Designing a nanobody against a Chloroflexota response regulatory domain

The target is a response regulatory domain-containing protein from Chloroflexota: MTRTEKNKKKILLVEDEPIVGRLCTRILNAEGFEVDFVPDGRMAMRAVENTDYDLCVSDIRLPGLTGIELYERLKENKPELSLRMIFITGDTMNVNVRSFIQESGIPCLMKPFTPEKLVAAVKALLE

The starting nanobody, numbered sequentially along its chain, is: EVQLVESGGGVVQPGGSLRLSCVASRIKFRQHSFAWYRQTPGNQRDWLATIDVIGVEFYADSVKGRFTVSRDNAKNTVYLQMNSLRPEDTALYYCRDLRYDYWGQGTLVTVSS

This is the structural model for those sequences.
Amino acid sequence: MTRTEKNKKKILLVEDEPIVGRLCTRILNAEGFEVDFVPDGRMAMRAVENTDYDLCVSDIRLPGLTGIELYERLKENKPELSLRMIFITGDTMNVNVRSFIQESGIPCLMKPFTPEKLVAAVKALLE
Amino acid sequence: EVQLVESGGGVVQPGGSLRLSCVASRIKFRQHSFAWYRQTPGNQRDWLATIDVIGVEFYADSVKGRFTVSRDNAKNTVYLQMNSLRPEDTALYYCRDLRYDYWGQGTLVTVSS
């Protein structure tokens, strides 16, 4: 075993819809990534305190702490992880969110997205 | 340190075209998103376009349909193709690395008769 024996990259997935979370986990696991799935931003902050993640995929809309608020906290507490974030969203973004995405350059995938789009975004940031 | 060098600015008549280039060095270019801004004297820099790590393009309404951002990862270069130029497009044009928030020195575009 050669390439599969390398350290697996570990992804934090923050998604409040269980079906979406399970699907994204399956897609990323199939590409050789290890995934921890949490349902909200507070659980995400606890997860990053206990584990070093290589990348974070987060829904923009989350109960409690939103995806953008999570990003802002990661900039302060886990700056390397904040440089490897991907947002996902299932609805029309309001003007402020749209402006944030357009001007920040953080990748944002609109639901429904293909497995190929998710994998491409993850690999671009990890390679 | 990130190094961004813009080029391709110049004087052009209304309706003309220019292609700006931004060559980036000292970074893993493929992991970065880039944006183009412009600035007129006495005003803040205006966002024009962004291209992210997977090539998704975003545009300000004022330039949509006339400007195209693109990237060539093999050449570590971001482009801004500007068509149908107008006198109000006269400005200093900047490239910005969005991952580390660095700016180039700018390239001047003048659109006049």

All structures and effects here are computed by comparing predicted complexes, and none is measured.

What happens when the nanobody takes T50L and V53I? In CDR2, T50 hydrogen-bonds to the backbone of target Q102, and V53 rests on target A124 and L125. Predicted binding is about the same, so the starting design remains the running best. L50 lies against target I101 and Q102, and I53 against P107 and L125. Added nonpolar contact may offset the lost hydrogen bond.

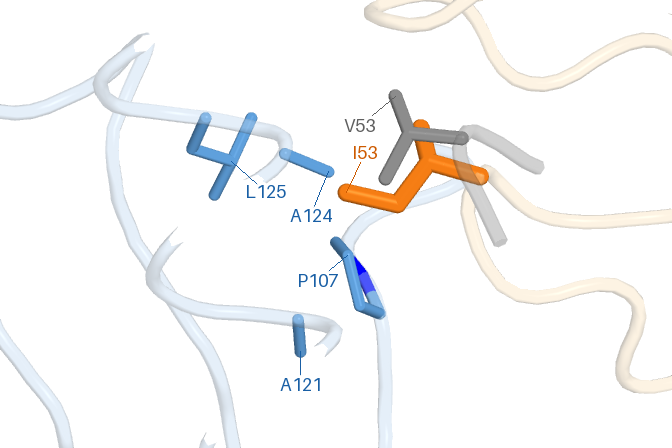
V53I beside target P107, A121, A124 and L125, with the old side chain gray, the new one orange and target residues blue. These views use one predicted model apiece and draw its polar contacts as dashes; some don't hold up in repeat predictions, and the text doesn't count them.

How does S33Q fare with T50E? S33, in CDR1, sits against target G105 and hydrogen-bonds to its backbone, as T50 does to that of Q102. The pair is predicted to destabilize the complex greatly, leaving no reliable placement for the nanobody. Longer side chains may not fit so near the target's backbone, though either substitution could be responsible.

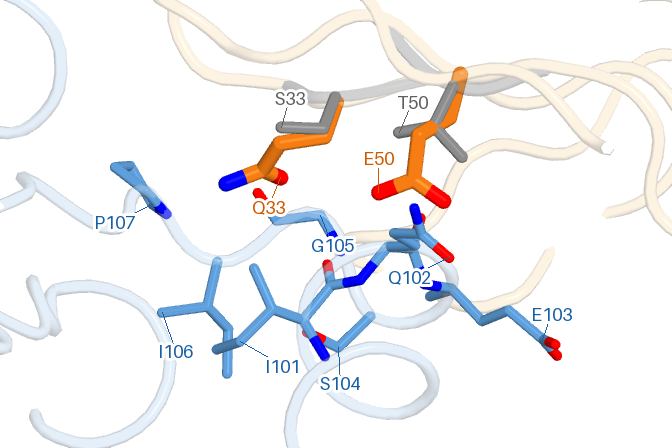
S33Q and T50E, laid onto the earlier design's pose, beside target residues I101 through P107.

What about T50S, which keeps the hydroxyl that can bond to target Q102? It is predicted to weaken binding. The hydrogen bond survives, but nanobody W47 loses target E103 and nanobody L98 shifts from target S104 to G105. Threonine's methyl group may help seat this region.

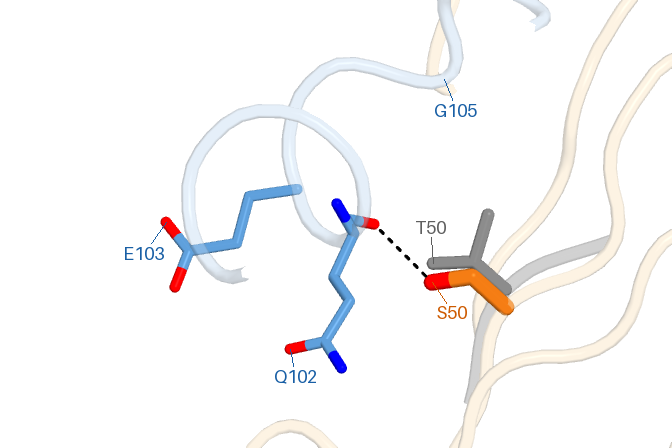
T50S with target Q102, E103 and G105.

What does S33T, an added methyl group, do to the contact with target G105? The prediction is a large loss of binding, with no trustworthy arrangement of the complex. Glycine lets a partner come very close, and there is probably no room for a branched side chain.

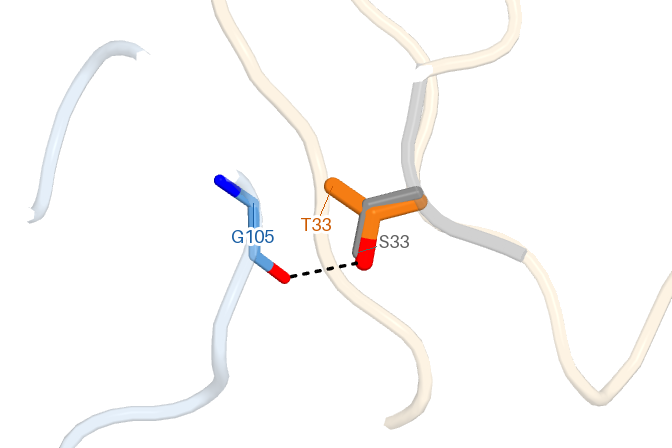
S33T beside target G105.

How do Q31Y and S33H behave together? These CDR1 positions hydrogen-bond to the backbones of target E127 and G105, respectively. The variant is predicted to destabilize the complex severely, and its docking is uncertain. Histidine fits the suspected crowding at position 33, but tyrosine's share is unknown.

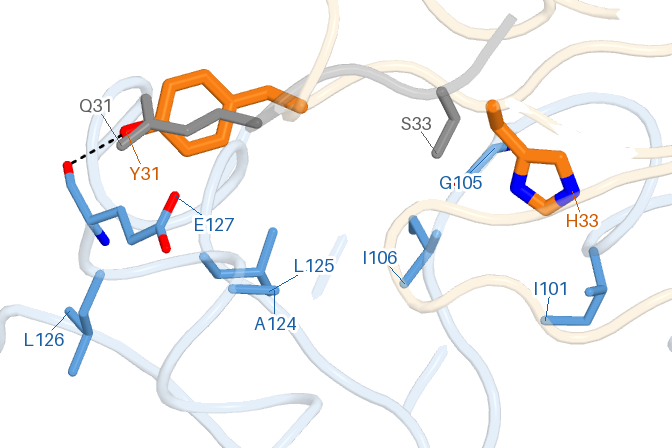
Q31Y and S33H with target I101, G105, I106 and A124 through E127.

What if Q31K and T50Y replace the residues that bond to target E127 and Q102? Binding is predicted to weaken sharply, and no dependable pose emerges. Tyrosine may be too bulky at position 50, although the lysine could also contribute.

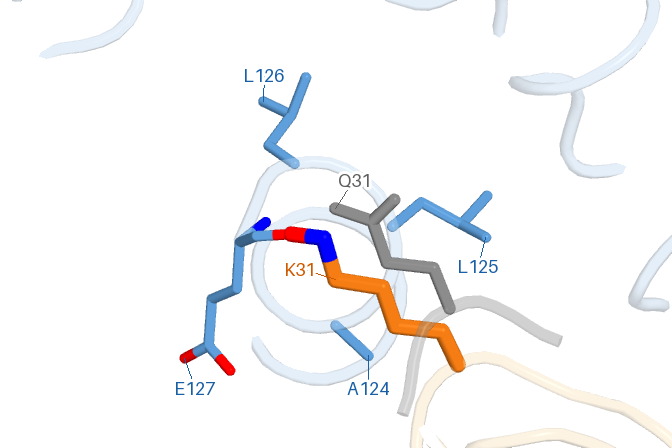
Q31K near target A124 through E127.

What follows from D52V with R99F? D52, in CDR2, grazes target G105 and P107, while R99, in CDR3, leans on target L83 near the like-charged R84. The pair is predicted to weaken binding, and the nanobody's position becomes unclear. Two charges disappear at once, so their effects cannot be separated.

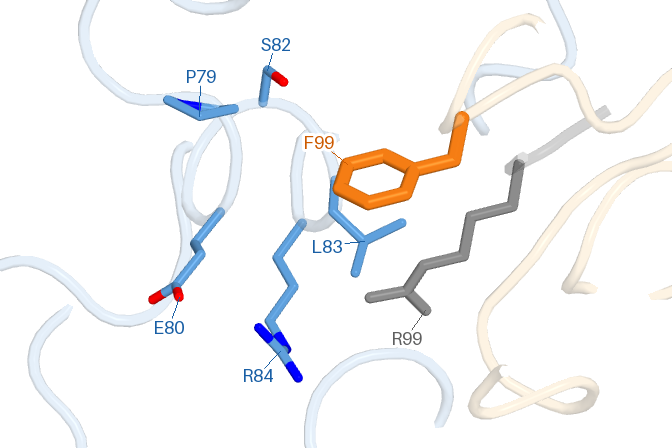
R99F with target P79, E80, S82, L83 and R84.

What does Y100L do in CDR3, where the tyrosine only brushes target L83? It is predicted to destabilize the complex. The leucine makes no lasting contact with the target, suggesting that the ring's reach, or its support of the loop, is useful.

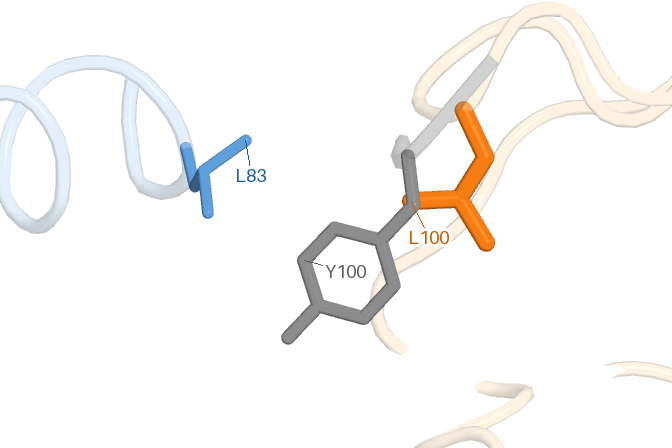
Y100L beside target L83.

How does the complex respond to D52S and F58W? D52 skirts target G105 and P107, and F58, also in CDR2, rests on target Q102. Predicted binding falls steeply, and the model cannot place the nanobody with confidence. The larger ring, the missing aspartate or both may be responsible.

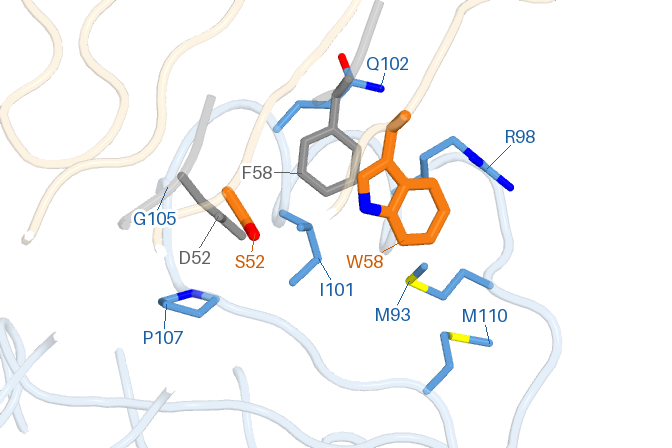
D52S and F58W among target M93, R98, I101, Q102, G105, P107 and M110.

What comes of I54V with R99I? I54, in CDR2, covers target A121, and R99 lies on target L83. Together they are predicted to weaken binding greatly, with no convincing pose. Valine has less reach and isoleucine removes a charge, but this variant cannot tell those effects apart.

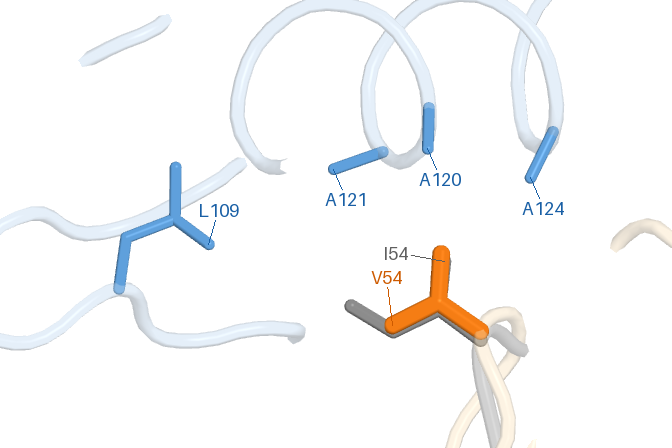
I54V near target L109, A120, A121 and A124.

And R99I alone, at that same contact with target L83? A large destabilization is predicted, again without a settled pose. This substitution could therefore account for the previous result, leaving I54V unjudged. Removing the charge near target R84 apparently does not make up for whatever arginine provides.

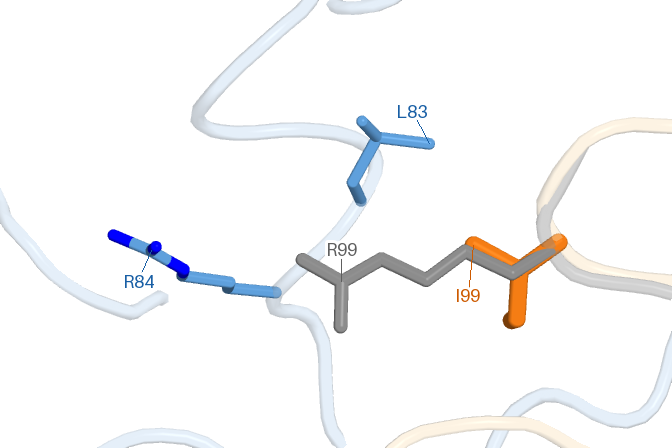
R99I with target L83 and R84.

What happens when Q31L replaces the amide that bonds to the backbone of target E127? Binding is predicted to weaken. Leucine settles against target L125, and nanobody R30 picks up contact with E127, but these gains seem not to repay the lost hydrogen bond.

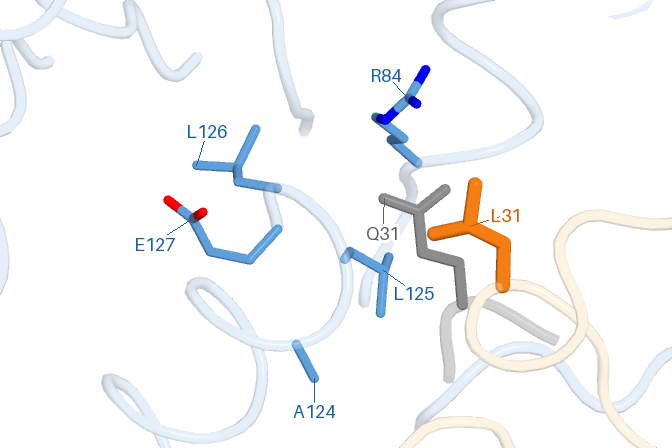
Q31L with target R84 and A124 through E127.

How do K28I and R99K fare? K28, in CDR1, has no consistent target contact, while R99 touches target L83 near R84. The pair is predicted to strengthen binding and becomes the running best. I28 just reaches target E127, and K99 keeps both of arginine's neighbors. These small differences do not explain the gain, and neither substitution can be credited alone.

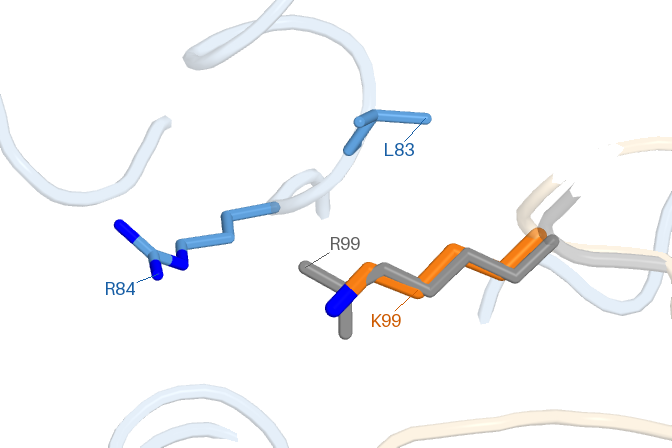
R99K beside target L83 and R84.

What does F58Y do to the ring resting on target Q102? It is predicted to stabilize the complex and joins K28I and R99K in the running best. Tyrosine keeps the same contact. Its hydroxyl may suit these polar surroundings, though no new hydrogen bond appears.

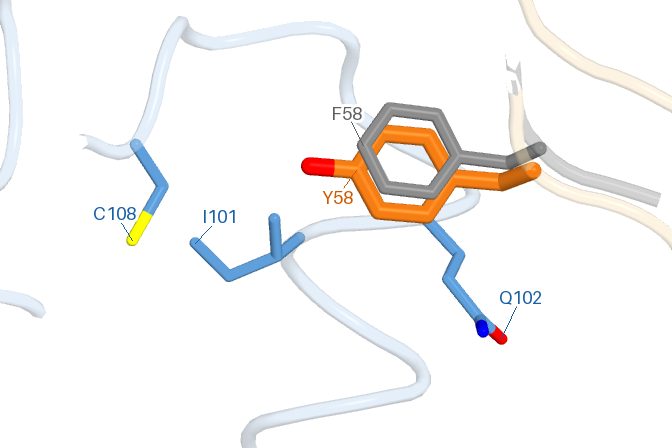
F58Y with target I101, Q102 and C108.

What about D52M, where the aspartate lightly touches target G105 and P107? The variant is predicted to weaken binding drastically, and no reliable complex forms in the model. Valine and serine here also appeared in poorer variants, so aspartate's charge or its shaping of CDR2 may matter more than size alone.

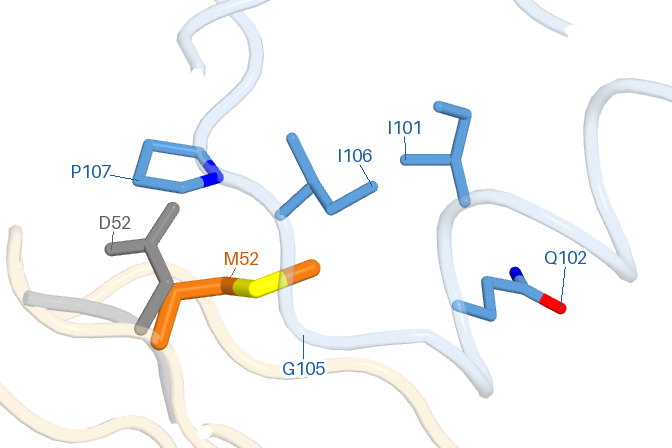
D52M near target I101, Q102, G105, I106 and P107.

How does D101G act at a CDR3 position with no steady target contact? Predicted binding is essentially unchanged, and the running best stays. Glycine makes no contact either, consistent with a position outside the interface.

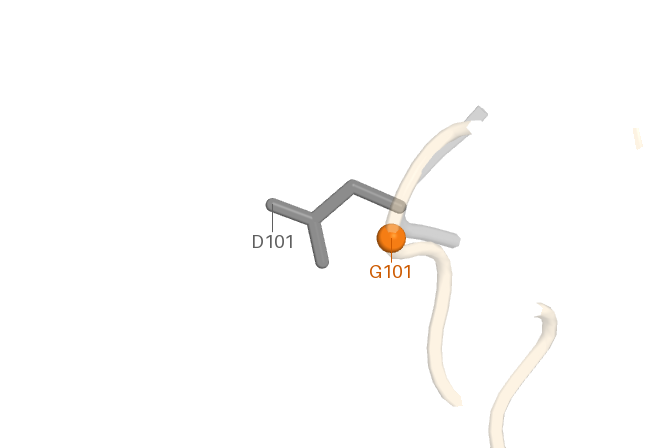
D101G, with no target residue close enough to draw.

What if V56T accompanies D101G, when V56 in CDR2 also stands clear of the target? The complex is predicted to be about as stable as the running best, which is retained. Neither new residue engages the target, and nanobody Q31 loses a contact with target L125 at no evident cost.

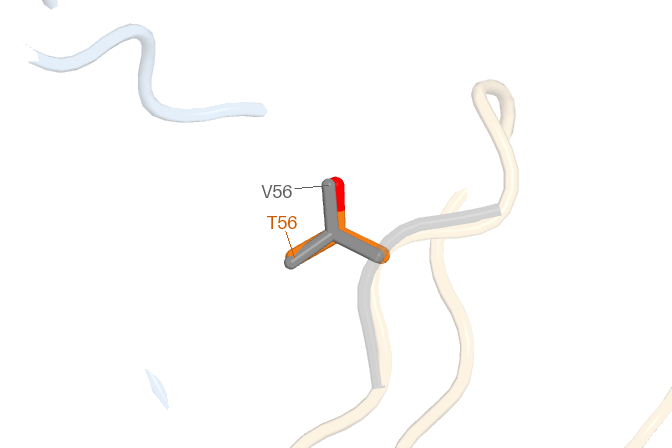
V56T, with no target residue near enough to show.

What does K99L do where lysine lies against target L83? It is predicted to destabilize the complex greatly. Leucine still touches L83, so that contact does not explain the loss. Since every nonpolar replacement here appears in a poorer variant, the position seems to favor a long, flexible, positively charged side chain.

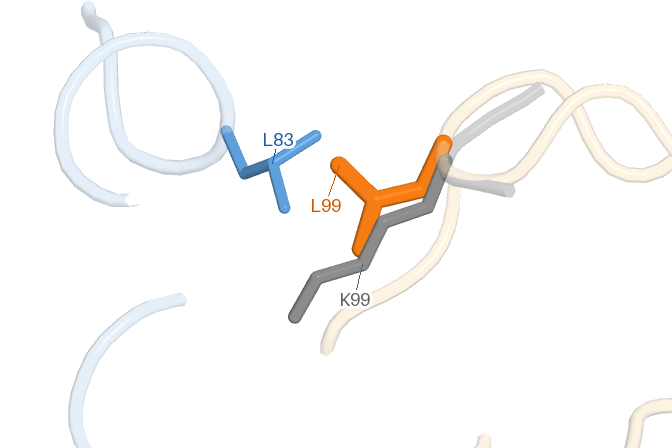
K99L beside target L83.

The best design overall carries K28I, F58Y and R99K. It is predicted to bind much more strongly than the start, with a moderately confident interface.

Its sequence is: EVQLVESGGGVVQPGGSLRLSCVASRIIFRQHSFAWYRQTPGNQRDWLATIDVIGVEYYADSVKGRFTVSRDNAKNTVYLQMNSLRPEDTALYYCRDLKYDYWGQGTLVTVSS

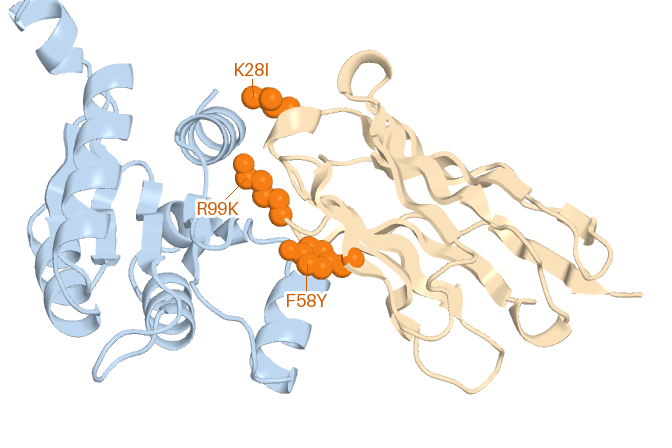
The final complex, with the target pale blue, the nanobody pale orange and side chains that differ from the start as orange spheres.

The predictions favor a nanobody that hydrogen-bonds to this target's exposed backbone: a small serine at 33 for G105, threonine at 50 for Q102, and glutamine at 31, joined by R30, for E127. Around these bonds, nanobody W47 and Y58 cover target Q102, with tyrosine preferred over phenylalanine at 58, while V53 and I54 supply nonpolar contact to target P107, A121, A124 and L125. In CDR3, L98 meets target S104, and a basic residue at 99 and tyrosine at 100 are favored against target L83. Lysine at 99 is supported only in combination with I28.

The predictions argue against enlarging position 33, trimming T50 to serine, putting leucine at 31 or 100, making position 99 nonpolar, or replacing D52 despite its slight contact. Nanobody positions 56 and 101 tolerate the substitutions tried but offer no predicted gain.